# Side-chain replacements in a minibinder against a *Xanthomonas* colicin D immunity protein domain

The target is a colicin D immunity protein domain-containing protein from *Xanthomonas*.

Target sequence: MSFPDQITLDESMKLCLLYFERALRSSVMSPEEIYEEFGAHSGVAWELRQELLCGEALIDWDGMAAEQKIAVSRFISILKDMPLSAFSGEGLKDLLDPSWDIFRESANSFMIKDDMEGAG

Starting binder sequence: SIDLVVIYITRKGIRITIKDLEGNRTAIEKEHEELDDEEELKEVAKEVIEEFKEEGYKVFNVHAFSDPENGVIVVKMLVAKNN

Computed backbone of the complex, before any changes:
């Protein structure tokens, strides 16, 4: 089977959206819940960050409304501006860094806006 | 099946986390002799990516971040296997 195993741009973006949304829902849980969900290891904060960065690809995707692209772009900017002290390889302690609280507030606002637009 | 892979590389070891479309997570941890420079860490990253390709995975959307002060490299990628 050599002919039809390529992934289209839209399929790739839908996967990025799926993984971004799952990471976003995980990111608003308590630090202890995140830590346990991600396998209770020293690099949990790095793993969560990289899963959330699946959203970066969506900024250029035409399948996403302009308002949503702006919101995702701001969200990714906040994530990238977080201090490296939030990613020091200390496992749960990293997730307790105050910068994760700022991120969580942004994530909750984004999810509330999306829910209101979906007439939820 | 298309999975999300995160490779977390430190001076003393690696952790490979694989998350599938259903949200199931599996992890592989391996220790190594302490590596003291960024080029050695980059070689570990390249080796792991090549192992996925050798196992028959198609690898795409590869993104790497390096924190040389803390001796960390993190790779995020999507992988698909047709057989």

Every structure and binding outcome described here is a computational prediction rather than a measurement.

## 1. Mutant D67V

Binder Asp67, on strand 5, only grazes target Trp46 and Leu84. The computed verdict on D67V is that it is detrimental, so the starting design remains the parent. Val67 rests against Trp46, and binder Phe65 and Asn70 also gain contacts. These gains do not explain the result; removing the aspartate's charge may cost more than they return.

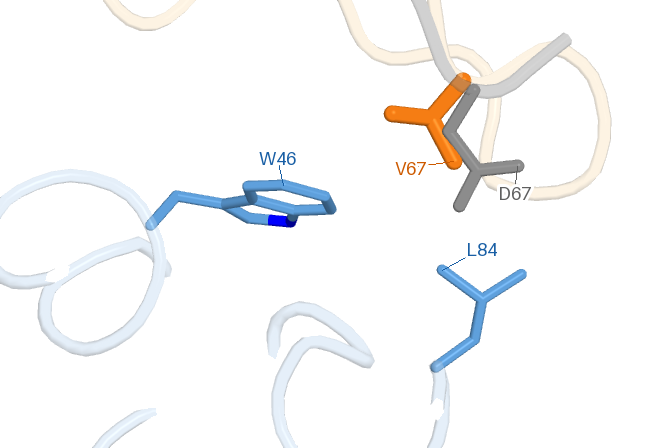
D67V beside target Trp46 and Leu84, with the old side chain gray, the new one orange and target residues blue. In every panel, a dashed line is a polar contact in that particular model; only those that persist from model to model count as bonds in the text.

## 2. Mutant Y8E

Binder Tyr8, on strand 1, lies against target Gly43 and Trp46. Predicted binding by the Y8E mutant trails far behind that of the parent, which is retained. Glu8 touches and hydrogen-bonds to Trp46, but binder Val6 loses its packing against target Glu47, and binder Thr17 its hydrogen bond to that residue. A carboxylate near this acidic patch plausibly unsettles the neighbouring contacts.

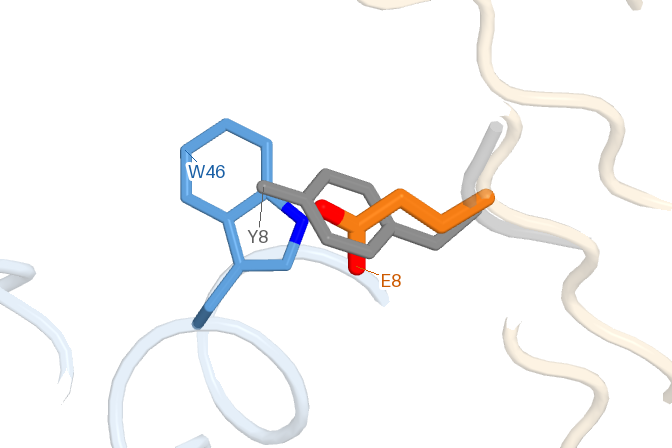
Y8E beside target Trp46, with the old binder superimposed on the new pose.

## 3. Mutant Y8W

Tryptophan offers a larger aromatic ring where binder Tyr8 meets target Gly43 and Trp46. In the model the Y8W change seems to hurt severely, and it is discarded. Trp8 keeps both partners, but binder Arg25 loses its salt bridge to target Glu51. The contacts hardly account for so large a penalty; the broad, rigid indole may fit poorly here.

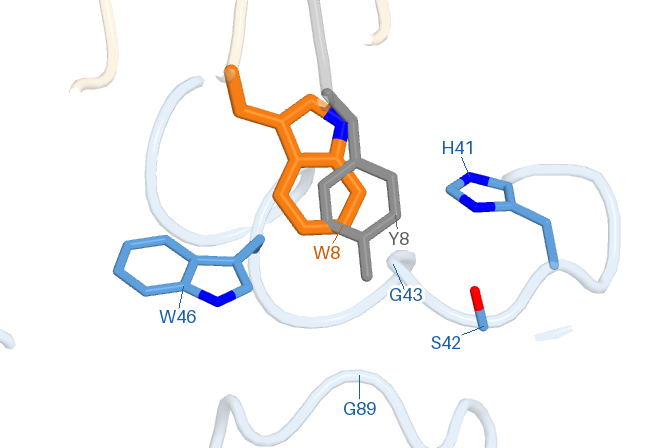
Y8W with target His41, Ser42, Gly43, Trp46 and Gly89.

## 4. Mutant I2T

Binder Ile2, on strand 1, contacts target Ile7 and Leu15 and makes a backbone hydrogen bond to target Tyr19. The I2T replacement boosts predicted affinity, and this mutant becomes the parent. Thr2 keeps Leu15 and the hydrogen bond but gives up Ile7. No new contact explains the gain, although a smaller, polar residue that still favors a strand may suit the chain's end.

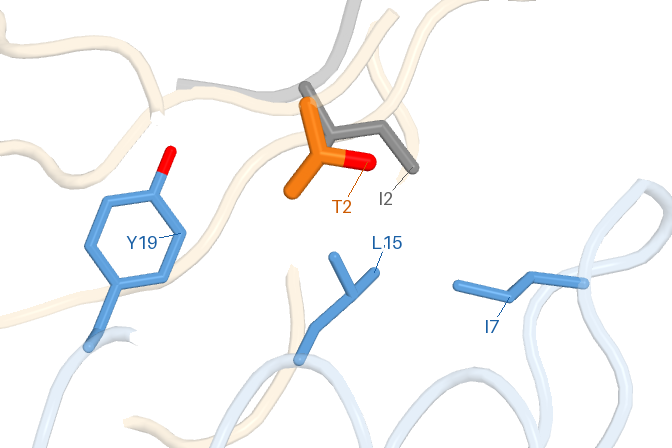
I2T with target Ile7, Leu15 and Tyr19.

## 5. Mutant K58V/L78F

Binder Lys58, on strand 4, touches target Pro4, while binder Leu78, on strand 6, touches target Tyr19. With K58V/L78F introduced, the computed affinity rises, and both replacements are carried forward. Val58 has no lasting target contact, whereas Phe78 spans target Leu15, Cys16 and Tyr19, and binder Phe60 now reaches Leu15 too. Fuller coverage of this hydrophobic helix face is a likely reason, but the two replacements' contributions cannot be separated.

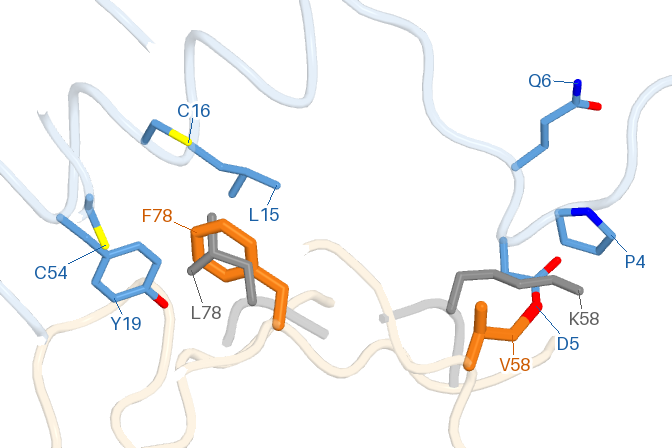
K58V/L78F with target Pro4, Asp5, Gln6, Leu15, Cys16, Tyr19 and Cys54.

## 6. Mutant L4N/R25F

Binder Leu4, on strand 1, sits among target Tyr19, Glu51 and Cys54. Binder Arg25, on strand 3, forms salt bridges with target Glu47 and Glu51, touches Phe38 and hydrogen-bonds to the Glu37 backbone. With L4N/R25F, the modelled complex seems far more loosely bound, and the parent stands.

The pose shifts: Asn4 hydrogen-bonds to the backbone of target Leu53, and Phe25 meets target Leu9, Ala57 and Asp60. Losing a hydrophobic anchor and a charged one together probably dislodges the binder, though either loss could dominate.

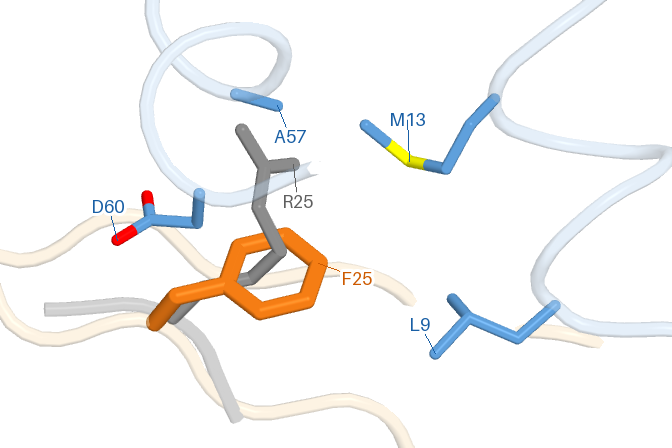
R25F with target Leu9, Met13, Ala57 and Asp60, the old binder overlaid on the new pose.

## 7. Mutant D3S

Binder Asp3, on strand 1, makes only glancing contact with target Tyr19. The prediction rates D3S beneficial, and it joins the parent. Ser3 is equally marginal, while binder Thr2 and Leu21 each lose an interaction with Tyr19, so the contacts leave the gain unexplained. Shedding a negative charge may help against an acidic target.

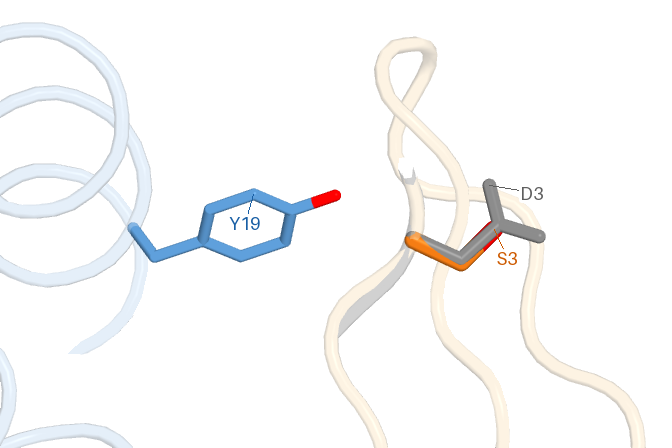
D3S beside target Tyr19.

## 8. Mutant F65E

In the parent, binder Phe65, on strand 5, merely brushes target Arg49. Predicted binding by the F65E mutant surpasses that of the parent, which it succeeds. Glu65 lies along target Trp46 and Arg49, forms a salt bridge with Arg49 and hydrogen-bonds to Gln50. The gain probably comes from exchanging an underused ring for a carboxylate that complements its neighbours.

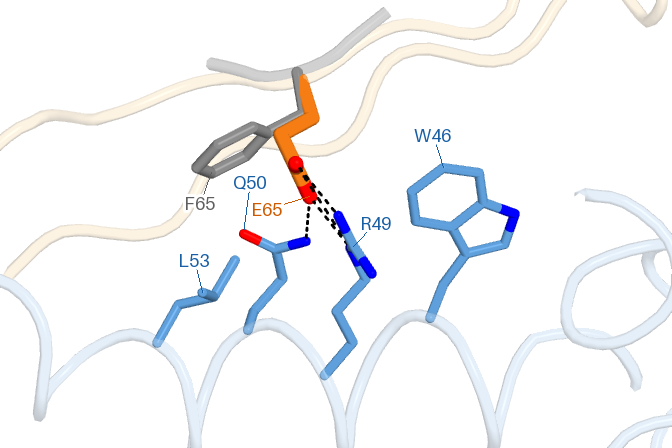
F65E with target Trp46, Arg49, Gln50 and Leu53.

## 9. Mutant R15M

Binder Arg15, on strand 2, rests against target His41 and hydrogen-bonds to it. The R15M change seems to do nothing to computed binding and is not adopted. Met15 keeps the packing without the hydrogen bond, suggesting that this bond adds little. Elsewhere, binder Arg25 loses its salt bridge to target Glu51, perhaps offset by new packing of binder Lys19 against that glutamate.

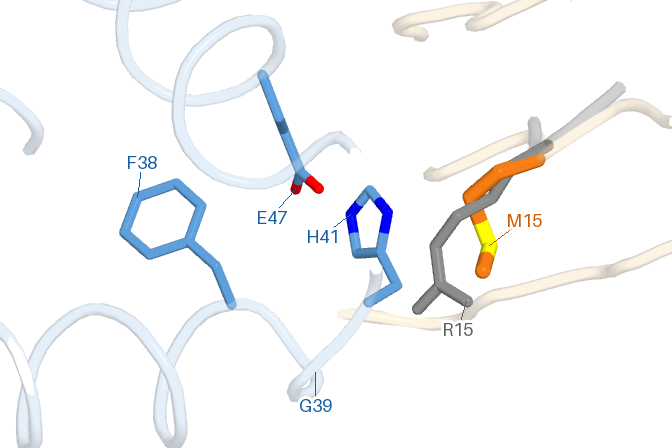
R15M with target Phe38, Gly39, His41 and Glu47.

## 10. Mutant L21F

Binder Leu21, in a loop, makes backbone hydrogen bonds to target Tyr19 and Arg22. The L21F replacement leaves predicted affinity much as it is, and the parent is kept. Phe21 preserves those bonds and reaches target Leu15 and Leu18, but binder Asp20 loses its backbone bond to Arg22. The gain and loss may cancel.

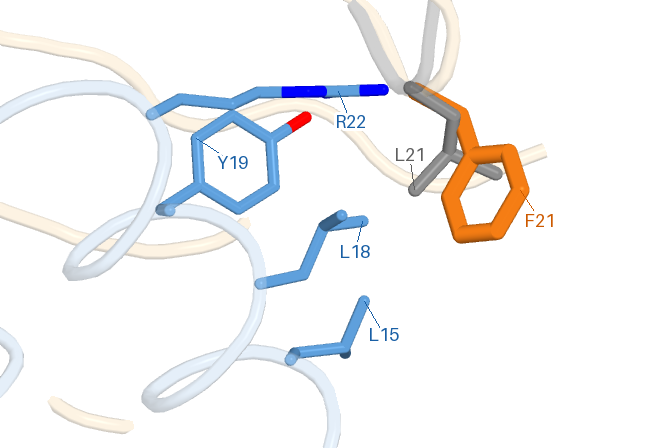
L21F with target Leu15, Leu18, Tyr19 and Arg22.

## 11. Mutant Y8R/N83T

Binder Tyr8 covers target Gly43 and Trp46, whereas the binder's terminal Asn83 has no persistent partner. With Y8R/N83T introduced, the expected affinity holds steady, and neither replacement is kept. Arg8 maintains both contacts and adds a hydrogen bond to target Ser42, while Thr83 stays unengaged. Position 8 apparently need not be aromatic: a long, flexible, positive side chain may serve equally well.

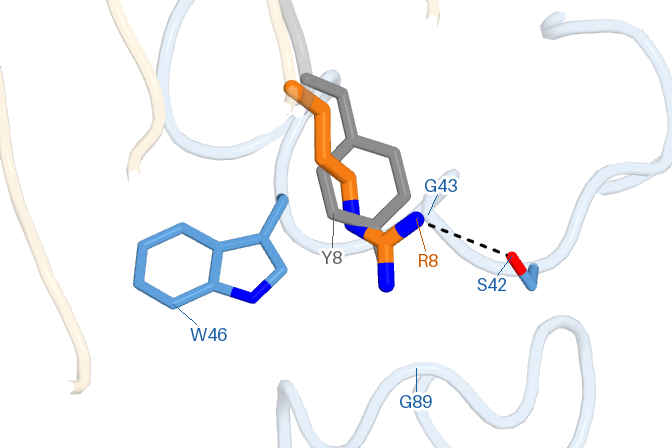
Y8R with target Ser42, Gly43, Trp46 and Gly89.

## 12. Mutant E22D/V72E

Binder Glu22, in a loop, scarcely reaches target Arg22, and binder Val72, on strand 6, leans against target Trp46. With E22D/V72E, the modelled complex seems more loosely bound, so the parent is unchanged. Asp22 remains peripheral, while Glu72 trades packing against Trp46 for a hydrogen bond. Losing nonpolar cover on the indole is a plausible cause, although neither replacement is tested alone.

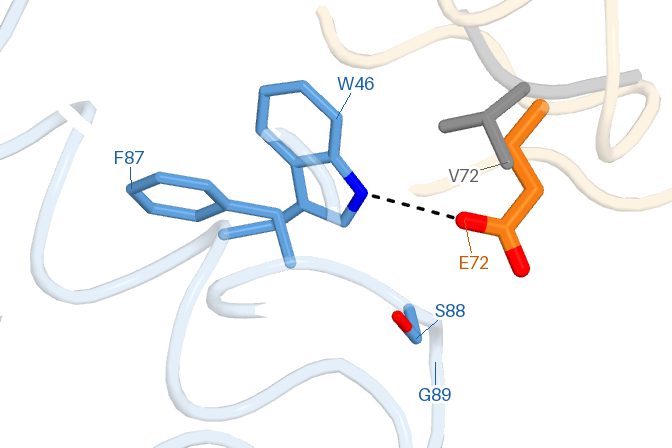
V72E with target Trp46, Phe87, Ser88 and Gly89.

## 13. Mutant N83W

Binder Asn83 ends the chain without a stable hold on the target. The computed verdict on N83W is that it is inconsequential, and asparagine stays. Trp83 finds no regular partner either, presumably because the terminus does not hold it against the target.

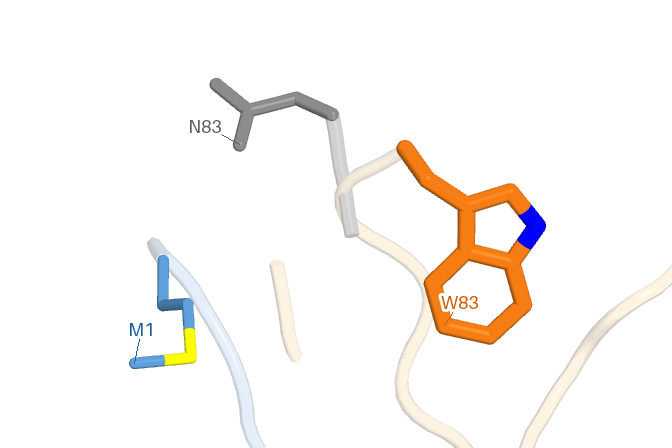
N83W with target Met1.

## 14. Mutant N82L

Binder Asn82, in the terminal loop, touches target Phe3 and Pro4 and hydrogen-bonds to the Phe3 backbone. Predicted binding by the N82L mutant resembles that of the parent, which is retained. Leu82 touches both residues but lacks the hydrogen bond, which may be worth little or be compensated by nonpolar contact.

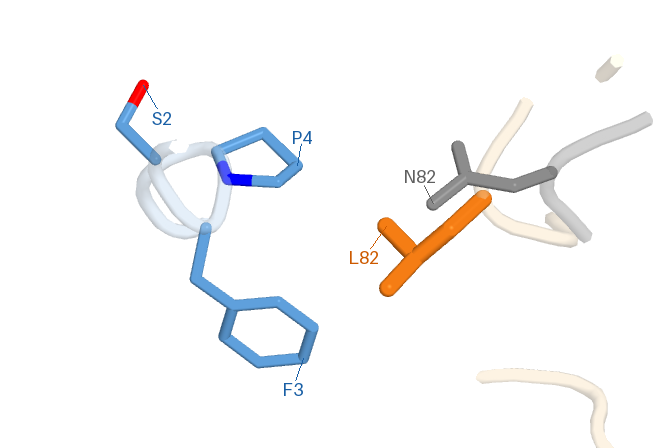
N82L with target Ser2, Phe3 and Pro4.

## 15. Mutant Y8D/D67E

Binder Tyr8 contacts target Gly43 and Trp46, and binder Asp67 now rests against target Leu84. The Y8D/D67E change seems to hurt modelled binding greatly and is rejected. Glu67 forms a salt bridge with target Arg49, but Asp8 offers only a hydrogen bond to Trp46, and binder Val6 and Thr17 lose their hold on target Glu47. The resemblance to Y8E suggests that negative charge at position 8 is again disruptive, though D67E may contribute.

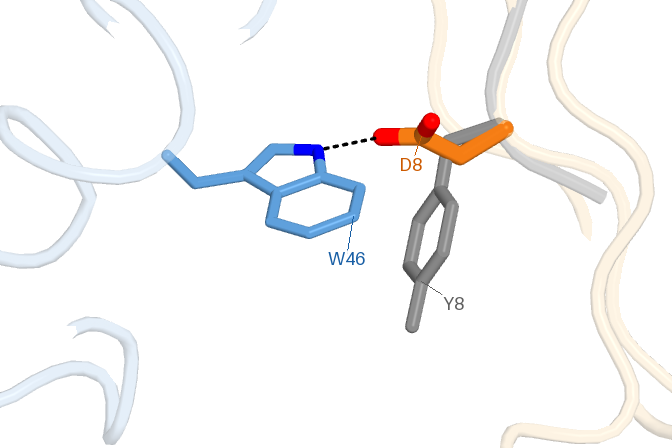
Y8D beside target Trp46, with the old binder superimposed on the new pose.

## 16. Mutant R15T

Threonine shortens the side chain at binder Arg15, which touches and hydrogen-bonds to target His41. The R15T replacement leaves computed affinity about the same and is not carried forward. Thr15 keeps only the packing, and the surrounding contacts rearrange much as with R15M. Neither length nor charge appears critical here.

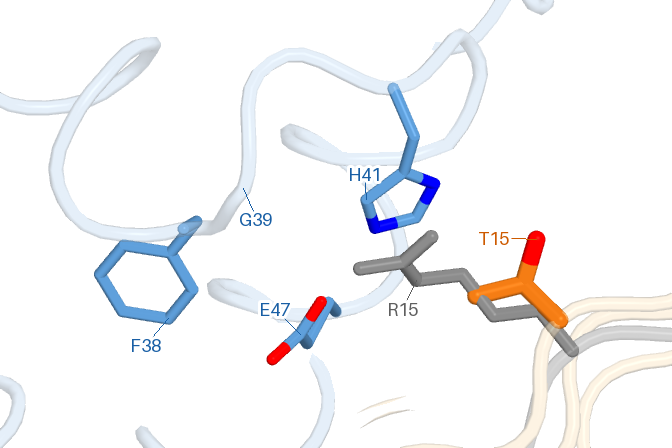
R15T with target Phe38, Gly39, His41 and Glu47.

## The final design and the target's preferences

The best design is mutant 8, which carries I2T/D3S/K58V/F65E/L78F. It is predicted to bind far better than the starting design, and its interface is modelled with confidence.

Final binder sequence: STSLVVIYITRKGIRITIKDLEGNRTAIEKEHEELDDEEELKEVAKEVIEEFKEEGYVVFNVHAESDPENGVIVVKMFVAKNN

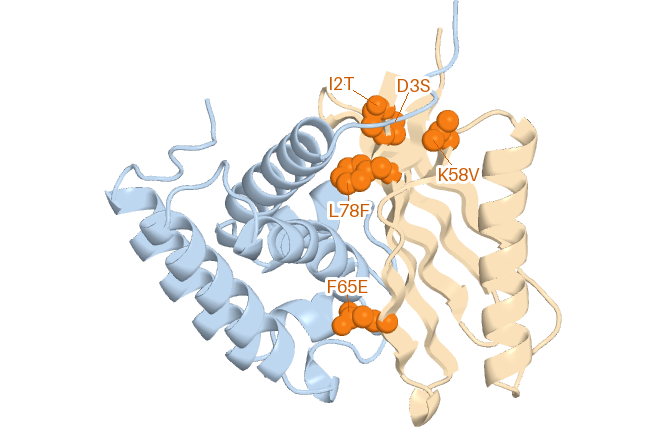
The final complex, with the target pale blue, the binder pale orange and side chains that differ from the start as orange spheres.

The predictions favor a binder whose strands cover two hydrophobic patches. Around target Leu15, Cys16, Tyr19 and Cys54, they favor nonpolar side chains such as binder Leu4, Phe60 and Phe78. Around target Trp46, they favor binder Val72 and Val74, with tyrosine or arginine at position 8 extending to target Gly43.

They also favor matched charges: binder Lys19 and Arg25 facing the acidic patch of target Glu47 and Glu51, and binder Glu65 facing target Arg49. Of these, only Glu65 is supported by a single replacement. Small, uncharged polar residues are preferred at binder positions 2 and 3, while positions 15, 21, 82 and 83 tolerate the replacements tried without benefit.

The predictions disfavor an acidic residue or tryptophan at binder position 8 and valine at 67. On the evidence of paired replacements, they also argue against a carboxylate at 72 and against giving up Leu4 and Arg25 together. In particular, no mutant that puts a hydrogen-bonding carboxylate against target Trp46 is predicted to bind as well as its parent.